# Mutating a minibinder against a Fido domain protein

The target is a Fido domain-containing protein from Bacteroidota.

Target sequence: MTKSGKNNRAGMTEFVDYQLVKGTLSQGFKYYAALTDPFARAIFMMFMISEVHPFNDGNGRVARVMMNAEFVRADQSRIIVPTVFREDYILALRKLTRHKDPLAYINVMTKLHQFSDNLYGTDFKELKNYLATCNAYEEPSQAKLQIIDRTIIE

Starting binder sequence: MKKKFYDIEKGEFVEIKNKKEAYEFFLRQLDLYDKKIEEEIKKGNQPFPFEIKKDFLKLQFYLFL

Folding the sequences together gives this model.
Amino acid sequence: MTKSGKNNRAGMTEFVDYQLVKGTLSQGFKYYAALTDPFARAIFMMFMISEVHPFNDGNGRVARVMMNAEFVRADQSRIIVPTVFREDYILALRKLTRHKDPLAYINVMTKLHQFSDNLYGTDFKELKNYLATCNAYEEPSQAKLQIIDRTIIE
Amino acid sequence: MKKKFYDIEKGEFVEIKNKKEAYEFFLRQLDLYDKKIEEEIKKGNQPFPFEIKKDFLKLQFYLFL
Repeated sequence: MTKSGKNNRAGMTEFVDYQLVKGTLSQGFKYYAALTDPFARAIFMMFMISEVHPFNDGNGRVARVMMNAEFVRADQSRIIVPTVFREDYILALRKLTRHKDPLAYINVMTKLHQFSDNLYGTDFKELKNYLATCNAYEEPSQAKLQIIDRTIIE
Repeated sequence: MKKKFYDIEKGEFVEIKNKKEAYEFFLRQLDLYDKKIEEEIKKGNQPFPFEIKKDFLKLQFYLFL
């Protein structure tokens, strides 16, 4: 967690850190305000909360909740991170925060959005078979996520 | 379509008419952050707030294109 150590609870330091958090969030929202595409809004919100790390605890959960709320408002699928893709997801987040590489983050989130769009229907056997075809349950070291357009194989 | 982006030099939202104008605007905003970061480093300060704001700007621009 690259930002968690910046919330120093020592008196004056804590106050200064709070003001920096508030100002940084305020600027982030001004950039967010220019985005109209729901995917763009969702993944920008995810990054903004994750990068600023405004809370003592639960920042990852808040970031994901705020991101998925944007998808739900747009009647789009929530992003689901399958087991096989967990390391790619974490690495992309680290590259964005440590190496200032937004393209890796956008690419990973595009793949996850695409994958999540194929997770529909009420037939659990069909969905389970589809997930297995995508390697979704595999360990990251053993397989790669295969995103197969369900409309093509149906 | 015309889009409004926040201009850190003017302190207000400005209208950008097309992609060429957006690219030039983006490069100018990035340069302004780089100068602020350089100034903080020369003072011996942590450039943290400007680096994060620059990261937000970069992500915004990639998402706009």

All structures and binding effects here are computed, and none is measured.

## K3A

How does K3A affect predicted binding?

Result: Negatively. K3, in the binder's first strand, hydrogen-bonds to target T36, while alanine makes no lasting contact. Binder Y33 also loses its hydrogen bond to target Y31. The loss of these polar links may explain the drop, and the starting design remains the running best.

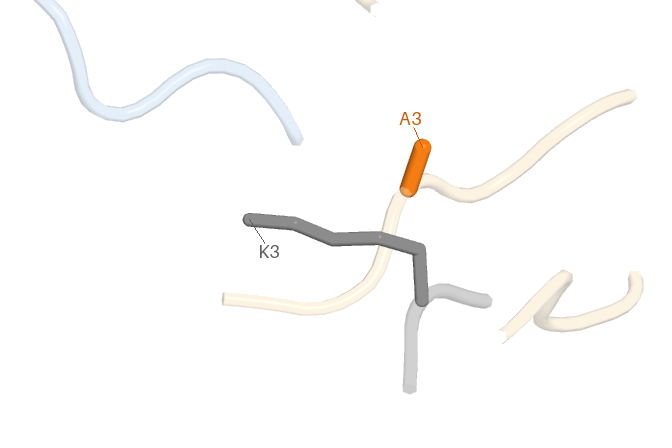
K3A, with the old side chain gray and the new one orange; target residues, blue in close-ups, are too distant to appear here. Each close-up shows one of several predicted models, with close polar atoms joined by dashes; the discussion ignores those that don't recur across predictions.

## I52S + F64Q

Does this mutant retain, exceed or fall short of the running best's predicted binding?

Result: It exceeds it. In the binder's second helix, I52 rests against target T24 and E51, whereas serine hydrogen-bonds to that glutamate. F64 has no steady partner, but glutamine reaches target L35. A hydroxyl plausibly suits the acidic neighbor, though neither mutation is tested alone. Both carry forward.

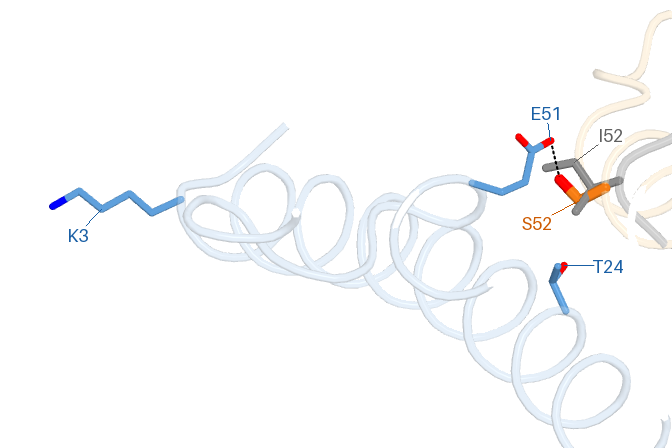
I52S with target K3, T24 and E51.

## F13W

Is F13W predicted to bind more strongly or more weakly than the running best?

Result: Neither; it is about on par. F13, in the binder's second strand, lies against target K30, Y31 and A34. Tryptophan keeps K30 and A34 but loses Y31, while binder Y6 gains a hydrogen bond to K30. Gains and losses may cancel, and F13 stays.

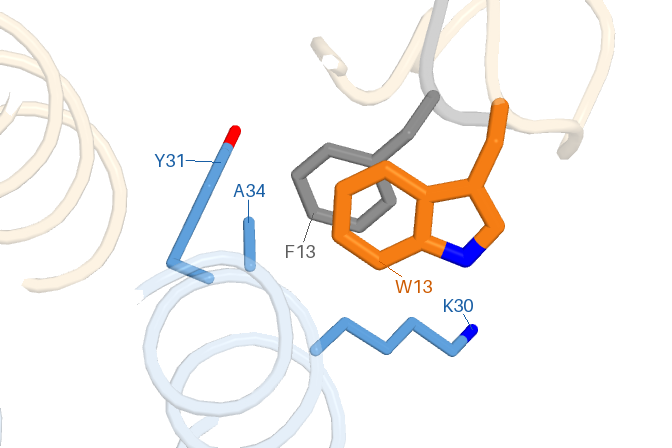
F13W with target K30, Y31 and A34.

## F56K

Is F56K a poorer predicted binder than the running best?

Result: Yes, far poorer. F56, in the binder's second helix, fills a pocket formed by target T24, G28, Y31, F44, F47, M48, E51 and V52. With lysine, no reliable bound structure emerges. Trading a ring for a charge in this largely nonpolar pocket is probably costly.

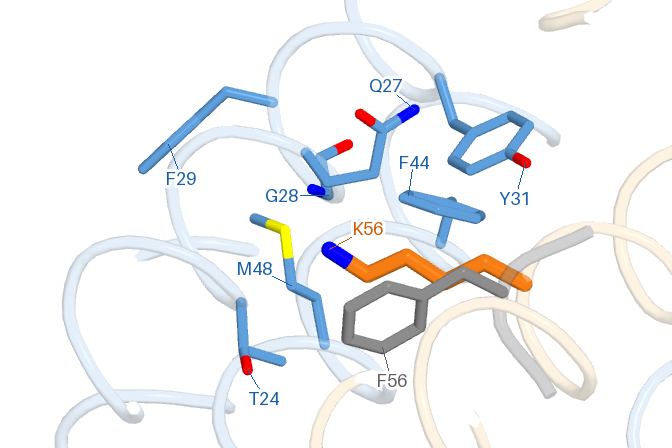
F56K, overlaid on the earlier pose, with target residues including Y31, F44 and M48.

## L59I

What does L59I do to predicted binding?

Result: It weakens it sharply. L59, a helical turn beyond F56, meets target F44, F47, Y105 and I106. Isoleucine keeps these and adds P102, so the contacts do not explain the loss. Branching nearer the backbone may fit poorly or strain the helix. L59 stays.

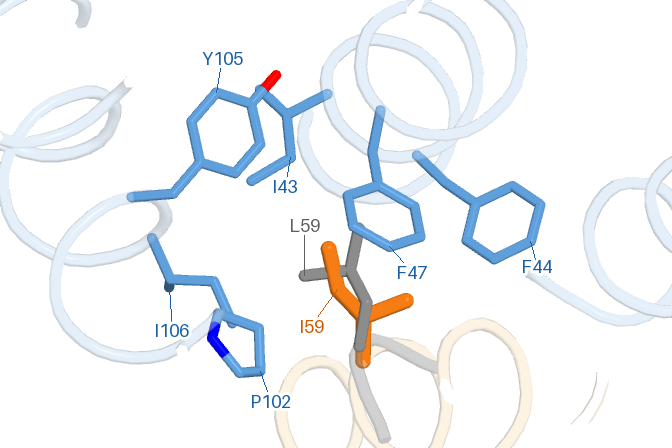
L59I with target I43, F44, F47, P102, Y105 and I106.

## L63E

Does L63E match, surpass or fall below the running best in predicted binding?

Result: It falls far below. Near the end of the binder's second helix, L63 nestles among target L35, A40, I43, F44 and I106. The glutamate mutant cannot be placed with confidence, probably because nothing in this hydrophobic patch compensates a buried charge.

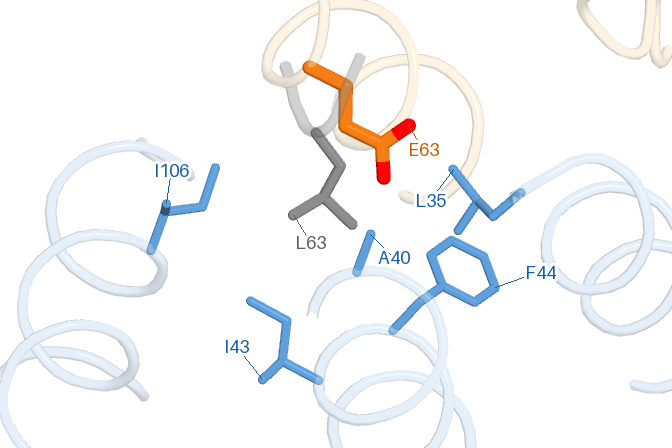
L63E, overlaid on the earlier pose, with target L35, A40, I43, F44 and I106.

## K53Q

Is K53Q a stronger or weaker predicted binder than the running best?

Result: Stronger. Lysine and glutamine both lean on target Q27 from the binder's second helix. Elsewhere, binder K4 gains target A34 and binder Y6 gains target K30, while other contacts lapse. A neutral amide may suit this spot better, but the contacts offer no clear explanation. K53Q carries forward.

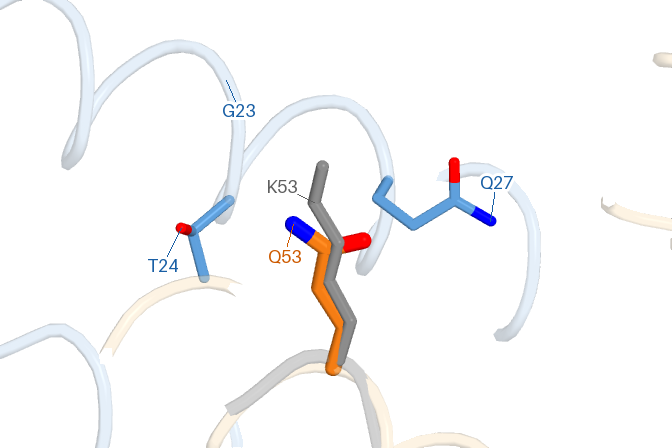
K53Q with target G23, T24 and Q27.

## E51D + Q64K

Is this mutant expected to bind more poorly than the running best?

Result: Yes, more poorly. Binder position 51, in the second helix, has no steady target contact with either acid. K64 keeps glutamine's contact with target L35 and adds a hydrogen bond to the backbone of A34, which binder K4 stops touching. A new hydrogen bond evidently guarantees nothing. The cause is unclear, and neither mutation is kept.

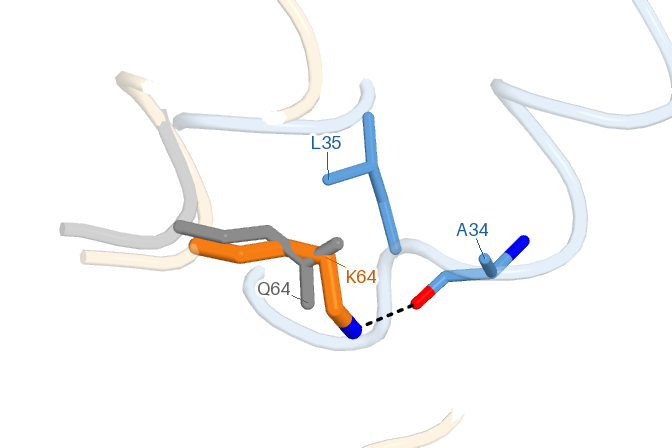
Q64K with target A34 and L35.

## F56N

How is predicted binding affected by F56N?

Result: Very negatively. The binder's ring leaves the pocket around target Y31, F44 and F47, and asparagine yields no dependable pose. Because asparagine is neutral, charge alone cannot explain this position's sensitivity; lost nonpolar bulk likely matters.

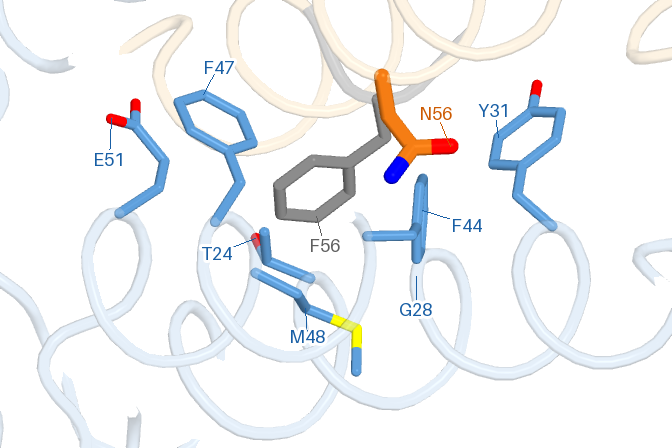
F56N, overlaid on the earlier pose, with target residues including Y31, F44 and F47.

## F56D

Does F56D retain, exceed or fall short of the running best's predicted binding?

Result: It falls far short. The bound arrangement is again uncertain. Aspartate is too short to replace phenylalanine's contacts and would bring a negative charge near target E51, both probably unfavorable.

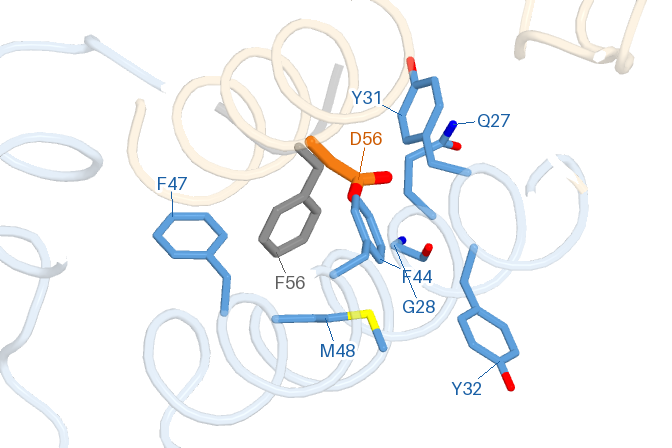
F56D, overlaid on the earlier pose, with target residues including Y31, F44, F47 and M48.

## F56S + Y62F

Is this mutant predicted to be stronger or weaker than the running best?

Result: Far weaker. Serine touches only target Y31 and F44, leaving most of the pocket unfilled. Further along the helix, F62 keeps tyrosine's contact with target P102 but loses L103. Binder S52 also loses its hydrogen bond to target E51. The other position 56 mutants point toward F56S, but Y62F's share is unknown.

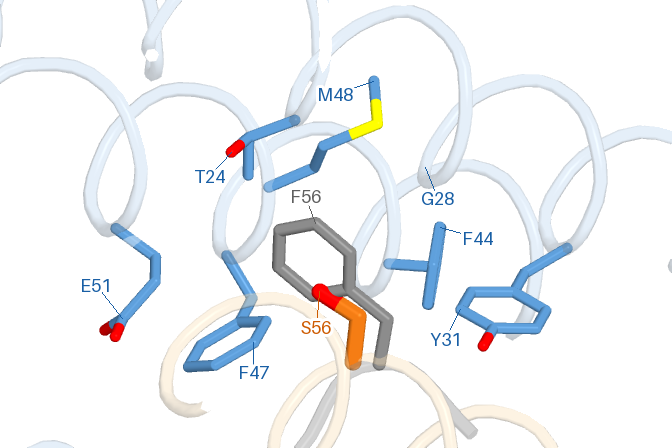
F56S with target residues including Y31, F44, F47 and M48.

## F56K + Q64T

Is this mutant a poorer predicted binder than the running best?

Result: Yes, by a wide margin. The binder gives up its ring in the pocket and the glutamine beside target L35, and no trustworthy pose results. F56K alone does similar damage in an earlier design, so this says little about threonine at 64.

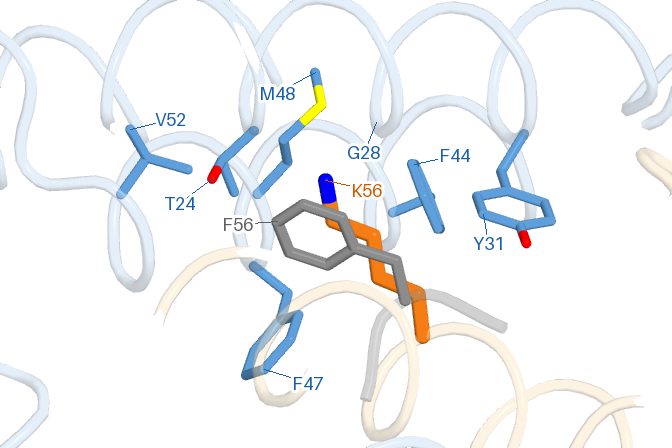
F56K, overlaid on the earlier pose, with target residues including Y31, F44, F47 and V52.

## F13D + D55F

How do these mutations affect predicted binding?

Result: Negatively. Binder D13 keeps the ring's contact with target A34 but loses K30. In the second helix, D55 touches target F47 and forms a salt bridge with K100, although it lies near the like-charged target E51. Phenylalanine adds contacts with L96 and P102 but cannot form that bridge. Either loss could outweigh the added packing, and neither mutation is kept.

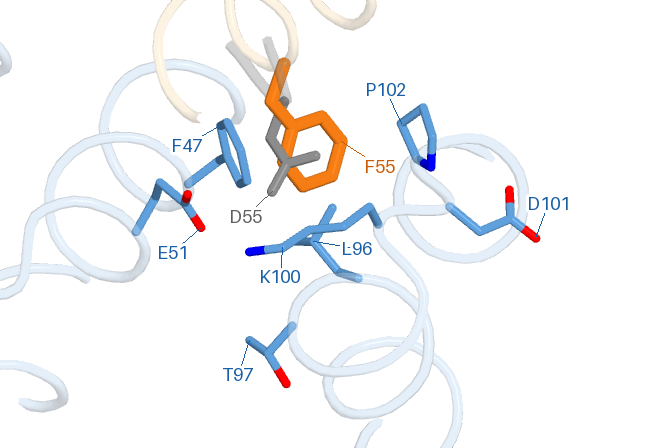
D55F with target residues including F47, E51, L96, K100 and P102.

## F13Y

Does F13Y equal, exceed or fall short of the running best's predicted binding?

Result: It exceeds it. Tyrosine preserves the binder ring's contacts with target K30 and A34 and adds a hydrogen bond to the K30 backbone. The hydroxyl is the likely benefit, since the larger ring of tryptophan brings no gain in an earlier design. F13Y carries forward.

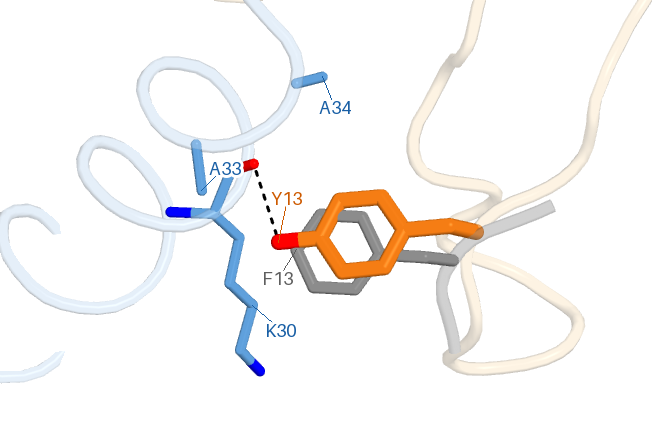
F13Y with target K30, A33 and A34.

## L27K + L57G

Is this mutant a stronger or weaker predicted binder than the running best?

Result: Much weaker. Position 27, in the binder's first helix, has no steady target contact before or after. L57, in the second, rests on target Y31, which glycine only grazes. Glycine may also loosen the helix, and lysine may disturb the binder's own fold. The effects cannot be separated, and both leucines stay.

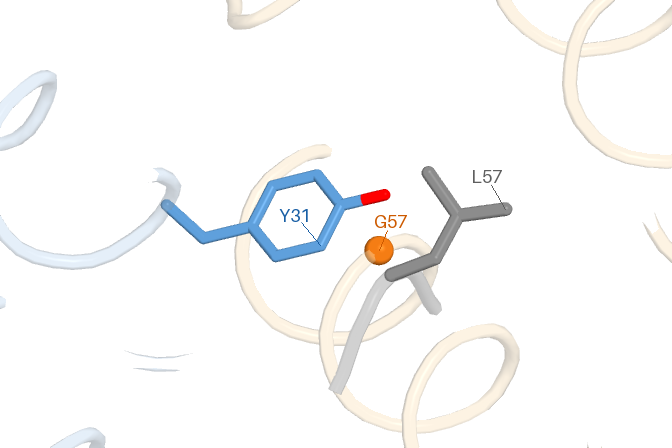
L57G with target Y31.

## Y6F + Q64D

Is this mutant expected to be a poorer binder than the running best?

Result: Yes, a much poorer one. In the binder's first strand, F6 keeps tyrosine's contacts with target Q27, K30 and Y31 but loses the hydrogen bond to K30. The shorter, charged D64 scarcely reaches target A34 and L35. Binder K4 and Y13 also lose packing against the target. Either mutation might loosen this edge of the interface, and neither is kept.

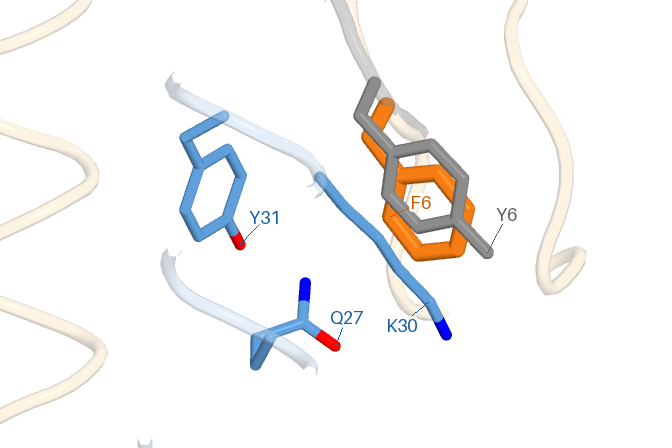
Y6F with target Q27, K30 and Y31.

## The final design

The overall best carries F13Y + I52S + K53Q + F64Q. It is predicted to bind far better than the starting design, with a confidently modelled interface.

Final sequence: MKKKFYDIEKGEYVEIKNKKEAYEFFLRQLDLYDKKIEEEIKKGNQPFPFESQKDFLKLQFYLQL

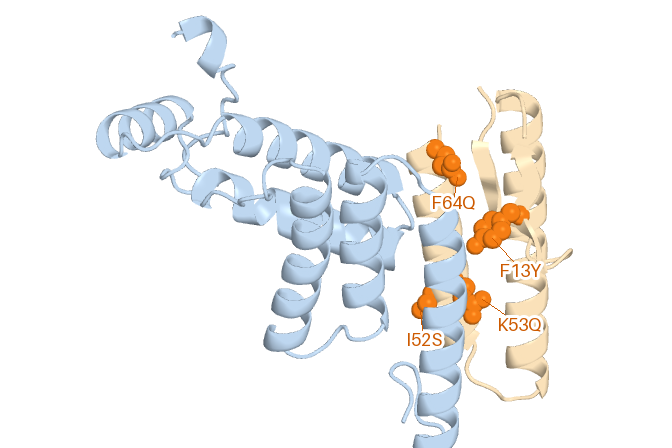
The final complex, with the target pale blue, the binder pale orange and side chains that differ from the start as orange spheres.

## What does this target want from a binder?

The predictions favor a hydrophobic face on the binder's second helix: phenylalanine at 56 in the pocket around target Y31, F44, F47 and M48, leucine at 59 against target F44, F47, Y105 and I106, and leucine at 63 among target L35, A40 and I43. They argue against small polar or charged residues at 56, glutamate at 63 and even isoleucine at 59.

Around that core, they favor neutral polar groups, with tyrosine at binder position 13 hydrogen-bonding to the target K30 backbone and glutamine at 53 beside target T24 and Q27. Serine at 52 near target E51 and glutamine at 64 near target L35 are supported only as a pair.

They also favor keeping binder K3, on evidence from the starting design, and more tentatively Y6, D55 and L57, which change only alongside other mutations. Both mutants with a charge at 64 fare worse, though each carries a second mutation.